User: The target is an RNA helicase from a Clostridiales bacterium, possibly just one domain: MKTIKLKLDYSDSPICGEYYSIEKHCVVTKVSVVDNDKKLQNICKKMQDMYSSYYEFDSHGEACWFNKEQQKEDKPKMLELLTELKARLDEINDGTFEIEDLITPEYDKI

The starting design is an 80-residue minibinder: NKKEEKKEKFIKYLIVKLPKILKILEDNIDELSKEELSGLIEFAIELIEILEKYASKKYQKHIKKMAKRLKKLSEIVENQ

Predicted complex (target, then binder):
Amino acid sequence: MKTIKLKLDYSDSPICGEYYSIEKHCVVTKVSVVDNDKKLQNICKKMQDMYSSYYEFDSHGEACWFNKEQQKEDKPKMLELLTELKARLDEINDGTFEIEDLITPEYDKI
Amino acid sequence: NKKEEKKEKFIKYLIVKLPKILKILEDNIDELSKEELSGLIEFAIELIEILEKYASKKYQKHIKKMAKRLKKLSEIVENQ
């Protein structure tokens, strides 16, 4: 039983991969239904871009500055995307994986 | 040009991620083995060297702060 972790970080997909695929030039989970699903890829891209946009460079006297206000304003939108992501993962789950959602606990603190 | 854009993306990625890695090391220094810590520190040194060589001058003060944190971690691990 594979555990797929959901986590947000700069320039990373919210679906955490542990393996680099030379063919795909990206990190993958090696759960075929997850790695190949275009609806997941689209939702993940939106979440990745939104979260990464909170990082500002050479701003506020900092090399890297995180815009907490924008993250707070975006909270409902990010949680909506997370709900869509989980719903799609449930739809395609063939019983080979389970989900560990690390995003919801972080967003509950916002 | 796409090659310069990819380089800048990678530099920004490291600028964001490396402080987080250092914090994880600092927070877990008593829970990881000396071998695990040394391996992670050596990897971080290589990334710092890449940043020192290729990152624009506007990031160099930040990179120097990370290098100082990493040196302190290395000294702690060697004294374990």

How does it sit?

Reply: On the binder's first helix, Lys12, Tyr13, Ile15 and Val16 cover a largely aromatic target patch formed by Tyr10, Tyr55, Phe57 and their neighbours. Binder Lys17 forms salt bridges with target Asp9 and Asp12, while binder Lys20 pairs with Asp9 and hydrogen-bonds to Tyr55. On the third helix, Lys58 and His62 rest against target Asp58 and Ala63, respectively. All structures and effects here are computed, with no experimental confirmation.

User: What happens if we mutate binder isoleucine 15 to threonine and lysine 58 to tyrosine?

Reply: Predicted affinity falls sharply, with no reliable pose. Threonine offers less hydrophobic surface to target Phe57 and Ala63, and tyrosine removes a positive charge beside target Asp58. Either could matter. The starting design remains the reference, the best so far, on which each step builds.

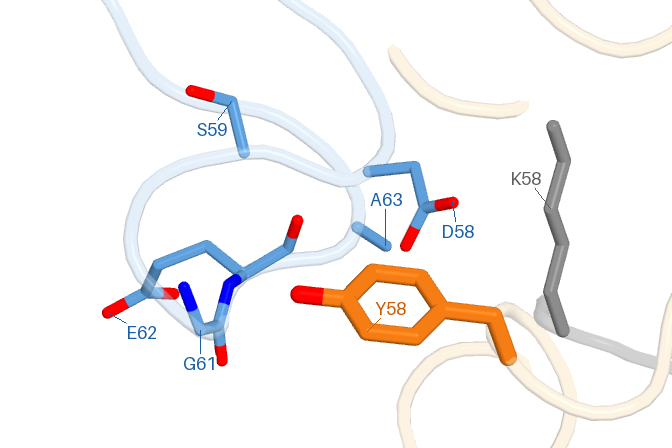
Lysine 58 to tyrosine near target Asp58 and Glu62, with the old side chain gray, the new one orange and target residues blue. In every panel, a dashed line is a polar contact in that particular model; the discussion ignores those that don't recur across predictions.

User: And lysine 23 to glutamate, serine 38 to alanine and histidine 62 to arginine?

Reply: This is expected to reduce affinity greatly, leaving the pose uncertain. Of the three, only His62 has a steady contact in the reference, with target Ala63. Flexible arginine may replace that ring poorly.

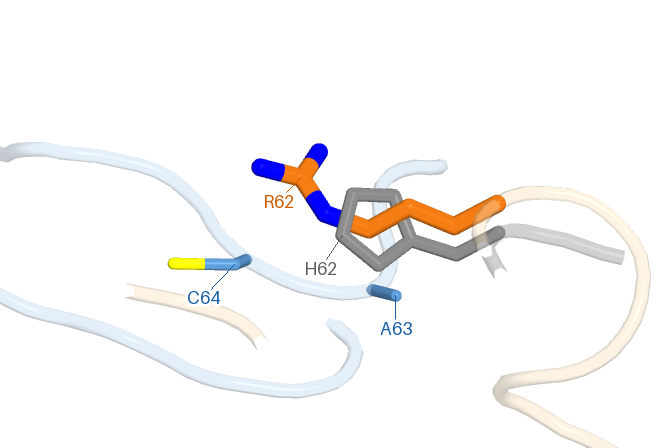
Histidine 62 to arginine beside target Ala63 and Cys64.

User: What about lysine 17 to serine with lysine 20 to arginine?

Reply: Predicted affinity drops steeply, and no dependable pose emerges. Serine cannot form Lys17's salt bridges with target Asp9 and Asp12. Arginine keeps the charge at 20 but changes its geometry.

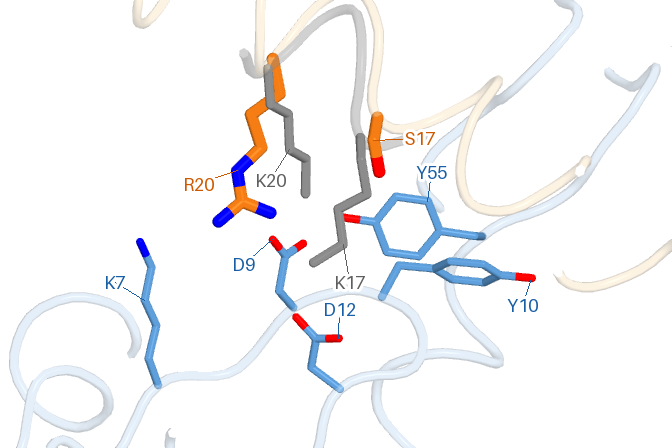
Lysine 17 to serine and lysine 20 to arginine, overlaid on the reference pose near target Asp9, Asp12 and Tyr55.

User: How about lysine 12 to arginine, isoleucine 15 to leucine and histidine 62 to tyrosine?

Reply: Predicted affinity rises, making this the new reference. Where histidine met only target Ala63, binder Tyr62 lies along Asp58, Gly61, Glu62 and Ala63 and hydrogen-bonds to Asp58. That plausibly outweighs the losses: binder Arg12 keeps target Phe57 but not Tyr10, Leu15 only grazes target Ala63 and Cys64, and Lys20 loses its hydrogen bond.

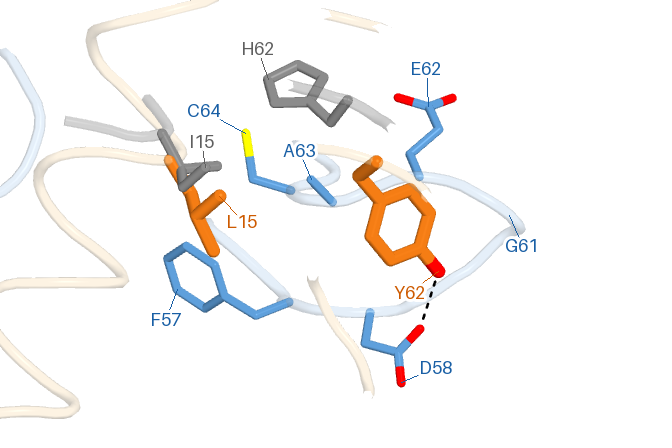
Histidine 62 to tyrosine and isoleucine 15 to leucine near target Phe57, Asp58 and Ala63.

User: From there, arginine 12 to tyrosine, leucine 15 to alanine and lysine 58 to alanine?

Reply: A large fall in affinity is predicted, without a trustworthy pose. A rigid ring replaces the flexible chain on target Phe57, while the alanines remove bulk near target Ala63 and charge near Asp58. Their effects cannot be separated.

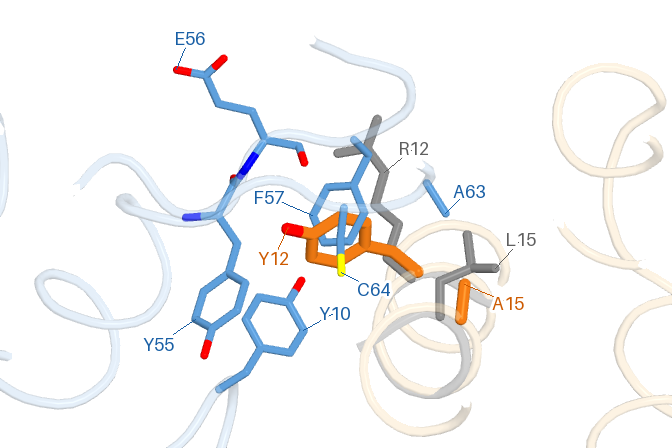
Arginine 12 to tyrosine and leucine 15 to alanine, overlaid on the reference pose near target Phe57 and Ala63.

User: Suppose we take valine 16 to methionine, lysine 20 to glutamate and lysine 58 to histidine?

Reply: Predicted affinity falls a long way, and the placement is unresolved. Glutamate would face target Asp9 with a like charge, and methionine may crowd valine's seat among the target aromatics. Histidine also gives up most of the charge beside target Asp58.

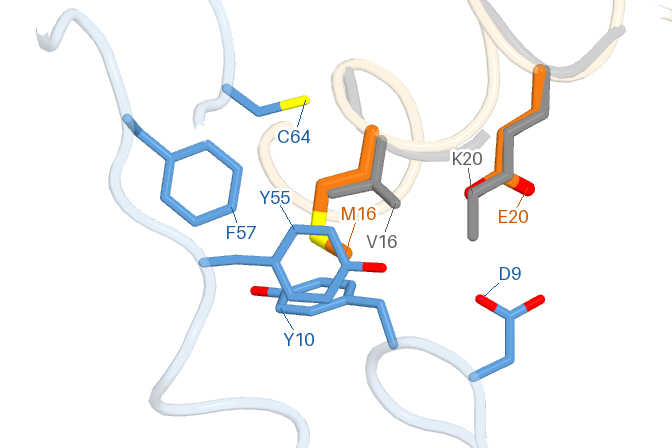
Valine 16 to methionine and lysine 20 to glutamate, overlaid on the reference pose near target Asp9 and Tyr55.

User: And valine 16 to tryptophan with lysine 58 to asparagine?

Reply: The pair is expected to reduce affinity heavily, with no settled pose. Binder Val16 nestles among target Tyr10, Tyr55, Phe57 and Cys64, where tryptophan is probably too bulky. Asparagine also removes the charge near target Asp58.

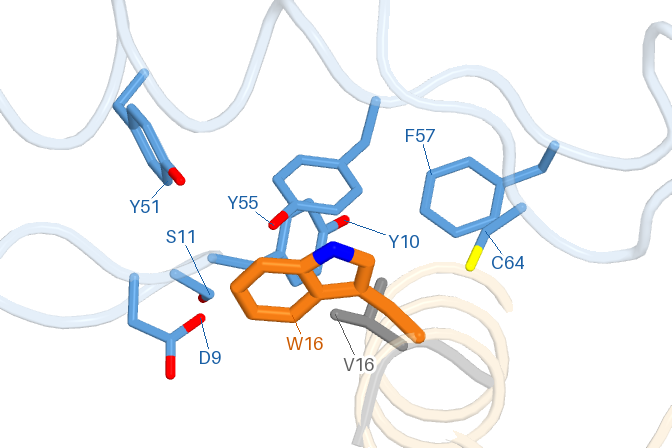
Valine 16 to tryptophan, overlaid on the reference pose near target Tyr10, Tyr55 and Phe57.

User: What of lysine 61 to asparagine and tyrosine 62 to arginine?

Reply: Predicted affinity falls sharply, and the pose becomes unreliable. Binder Lys61 only brushes target Asp58, so losing Tyr62's broad contact is the likelier cause.

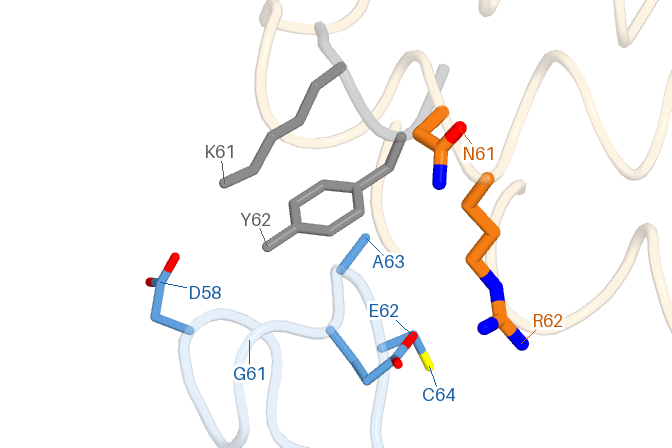
Tyrosine 62 to arginine and lysine 61 to asparagine near target Asp58 and Glu62.

User: And tyrosine 13 to arginine with tyrosine 62 to arginine?

Reply: Again predicted affinity drops far, with no clear placement. The binder loses one ring from target Tyr10 and Ser11 and another from the loop around target Gly61. Positive charge near acidic residues apparently does not compensate.

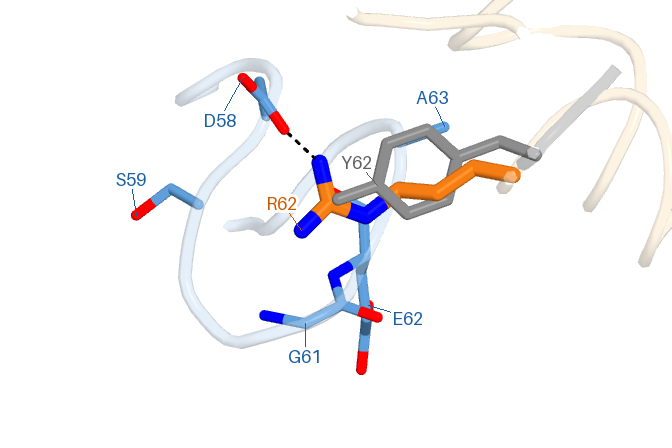
Tyrosine 62 to arginine near target Asp58, Gly61 and Glu62.

User: What about valine 16 to tryptophan, lysine 20 to histidine and lysine 61 to histidine?

Reply: This step is expected to reduce affinity greatly and yields no firm pose. Tryptophan again probably overfills valine's space, and mostly neutral histidine is a poor substitute in the salt bridge to target Asp9. Position 61 has little contact to lose.

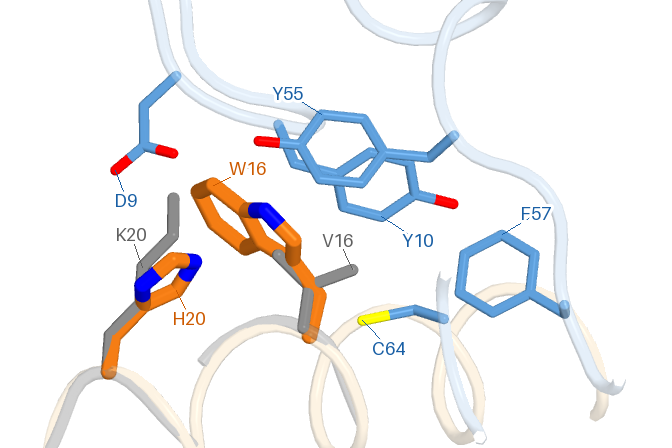
Valine 16 to tryptophan and lysine 20 to histidine, overlaid on the reference pose near target Asp9 and Tyr55.

User: Next, arginine 12 to lysine, lysine 23 to glutamate and tyrosine 62 to histidine?

Reply: Predicted affinity falls. Binder Lys12 still rests on target Phe57, and position 23 stays off the interface. His62, however, keeps only target Ala63, which suggests that tyrosine's reach and hydrogen bond matter. Binder Lys17 also loses target Asp12.

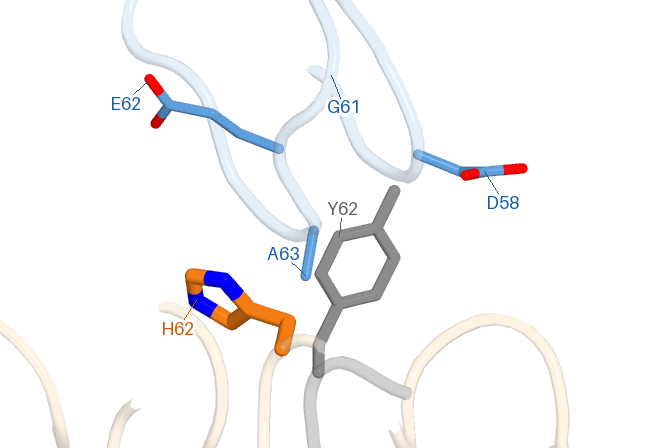
Tyrosine 62 to histidine near target Asp58 and Ala63.

User: And tyrosine 59 to histidine with tyrosine 62 to arginine?

Reply: A steep fall in affinity is predicted, with the pose in doubt. Binder Tyr59 lies against target Phe57 and Asp58, which histidine may cover less well. Every variant with Arg62 has fared this way, though always alongside other mutations.

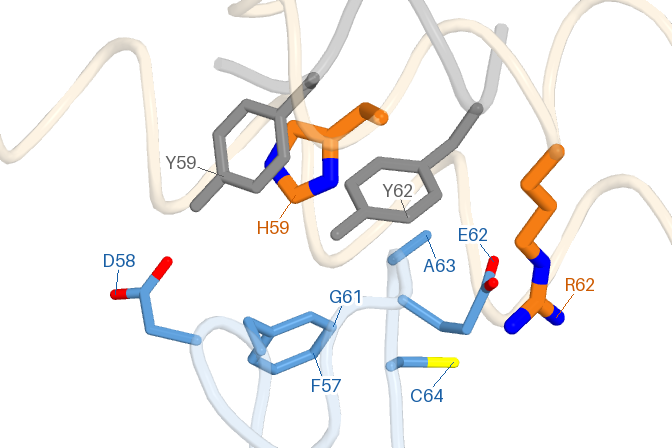
Tyrosine 62 to arginine and tyrosine 59 to histidine near target Phe57 and Asp58.

User: How about arginine 12 to tyrosine, lysine 20 to phenylalanine and lysine 58 to arginine?

Reply: Predicted affinity falls markedly, and no convincing pose remains. Position 58 keeps its charge, but phenylalanine cannot form a salt bridge with target Asp9, and tyrosine may fit awkwardly against target Phe57.

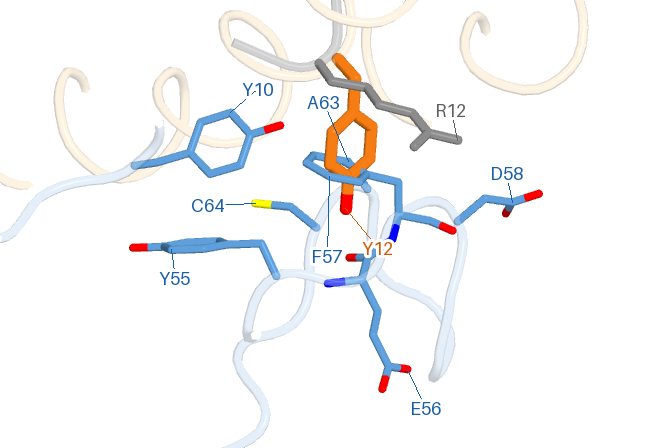
Arginine 12 to tyrosine, overlaid on the reference pose near target Tyr10 and Phe57.

User: What about phenylalanine 10 to glutamate and isoleucine 24 to threonine?

Reply: These are expected to enhance affinity, and both carry into the new reference. Neither position steadily touches the target, before or after. Binder Arg12 gains target Tyr10, but binder Tyr13 loosens from Tyr10 and Ser11, and Lys17 loses its bridge to target Asp12. The contacts do not explain the gain.

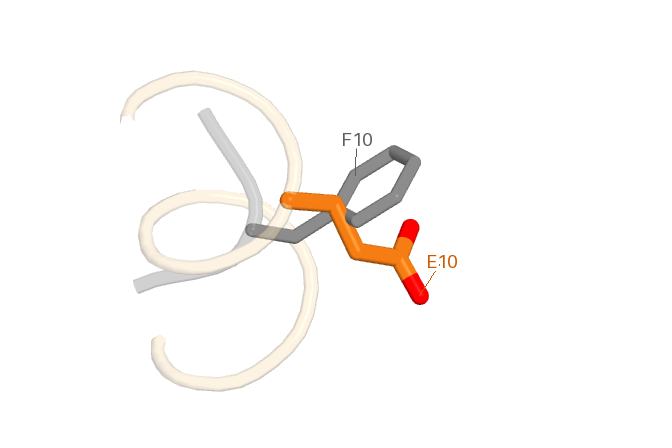
Phenylalanine 10 to glutamate, with no target residue close enough to draw.

User: Then arginine 12 to lysine, serine 38 to isoleucine and tyrosine 62 to histidine?

Reply: Affinity is predicted to fall. Binder Lys12 keeps target Phe57 but loses Tyr10, and His62 reaches target Glu62 and Ala63 without bonding to Asp58. Position 38 makes no steady contact. Added packing by binder Tyr13 and Tyr59 apparently cannot make up the difference.

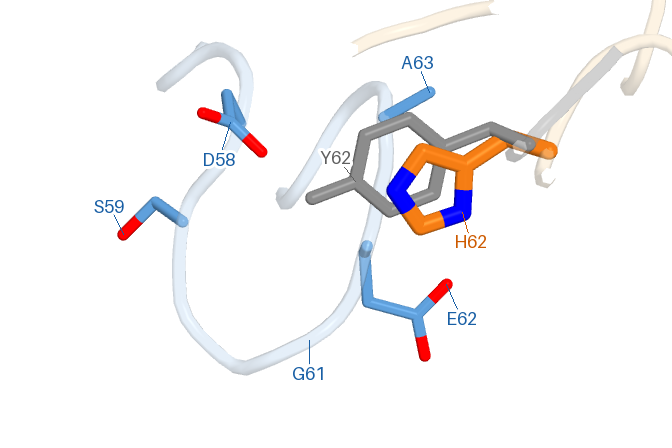
Tyrosine 62 to histidine beside target Asp58, Glu62 and Ala63.

User: And arginine 12 to asparagine with lysine 58 to alanine?

Reply: Predicted affinity falls sharply. Asparagine still meets target Tyr10 and Phe57, and alanine grazes target Asp58 as lysine did. Binder Tyr13 and Tyr59 gain packing, but binder Tyr62 loses target Asp58 and Gly61, hydrogen bond included. That shift, or removing two positive charges near an acidic surface, may be responsible.

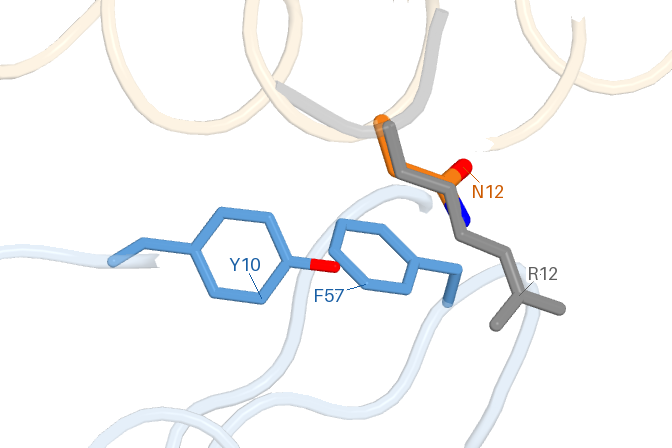
Arginine 12 to asparagine beside target Tyr10 and Phe57.

User: What about tyrosine 13 to phenylalanine, lysine 20 to tyrosine and tyrosine 62 to tryptophan?

Reply: Together they are expected to reduce affinity greatly. Binder Phe13 settles on target Tyr10, which binder Arg12 leaves. Binder Tyr20 gives up lysine's salt bridge to target Asp9 and its hydrogen bond to Tyr55, which this reference has regained. Trp62 keeps only target Ala63, so a larger ring seems no substitute for tyrosine's well-placed hydroxyl.

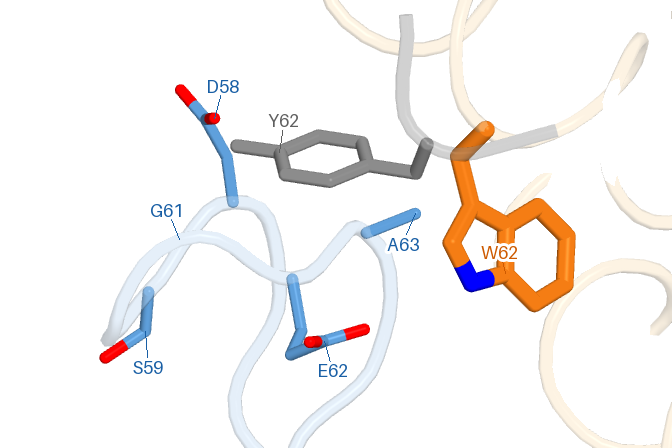
Tyrosine 62 to tryptophan near target Asp58 and Ala63.

User: And asparagine 1 to serine, proline 19 to lysine and methionine 66 to tryptophan?

Reply: Predicted affinity rises strongly, and this becomes the reference. None of the old residues had a steady contact, nor does Ser1. Binder Lys19 now forms a salt bridge with target Glu62, lies against Cys64 and hydrogen-bonds to its backbone, while Trp66 covers target Ala63. Removing proline may also steady the first helix. Elsewhere, binder Tyr13 and Lys58 gain packing, and Leu15 loses contact with target Phe57. No single mutation can take the credit.

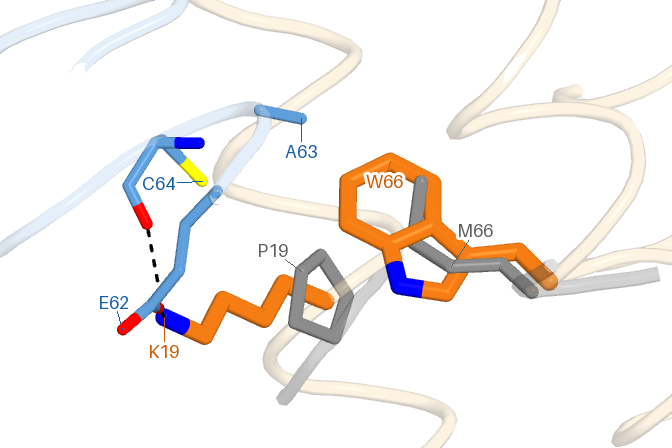
Proline 19 to lysine and methionine 66 to tryptophan beside target Glu62, Ala63 and Cys64.

User: What about valine 16 to leucine, lysine 19 to arginine and tyrosine 59 to phenylalanine?

Reply: A large drop in affinity is predicted. Binder Arg19 keeps the backbone hydrogen bond to target Cys64 but loses the packing and the Glu62 salt bridge. Leu16 touches the same residues as valine, though its extra bulk may shift the helix, as binder Tyr13 leaves target Tyr10. Phe59 keeps target Phe57 and adds Asp58.

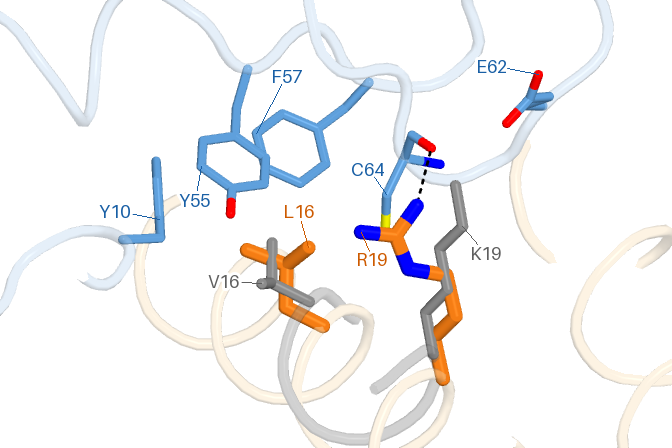
Valine 16 to leucine and lysine 19 to arginine near target Tyr55, Glu62 and Cys64.

User: Which design is best overall, and what does this target want?

Reply: The design that introduces Ser1, Lys19 and Trp66 is best, with a confidently modelled interface and far higher predicted affinity than the start. It also carries Glu10, Arg12, Leu15, Thr24 and Tyr62: SKKEEKKEKEIRYLLVKLKKILKTLEDNIDELSKEELSGLIEFAIELIEILEKYASKKYQKYIKKWAKRLKKLSEIVENQ

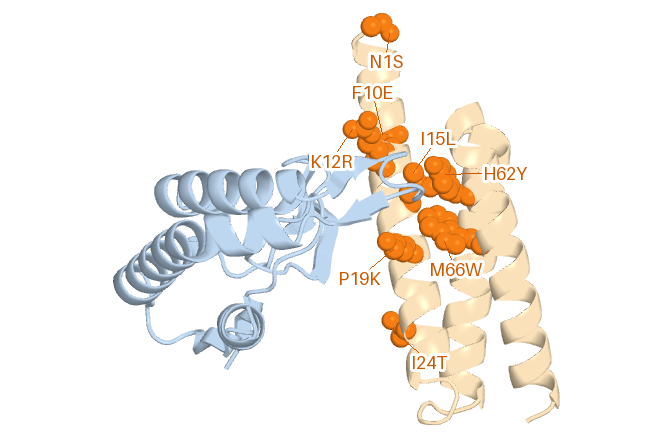
The final complex, with the target pale blue, the binder pale orange and side chains that differ from the start as orange spheres.

Reply: The predictions favor a compact hydrophobic core ringed by positive charge. On the binder's first helix, that means valine at 16 among the target aromatics, with Arg12 and Tyr13 alongside. Lysines at 17 and 20 serve the target's Asp9 and Asp12 loop, and lysine at 19 reaches target Glu62 and Cys64. On the third helix, they favor tyrosine at 62 and lysine at 58 against target Asp58, with binder Tyr59 on target Phe57 and Trp66 on target Ala63.

They disfavor larger residues at 16, replacing the interface lysines even with arginine, and histidine, arginine or tryptophan at 62. Since mutations always come in groups, these preferences remain inferences.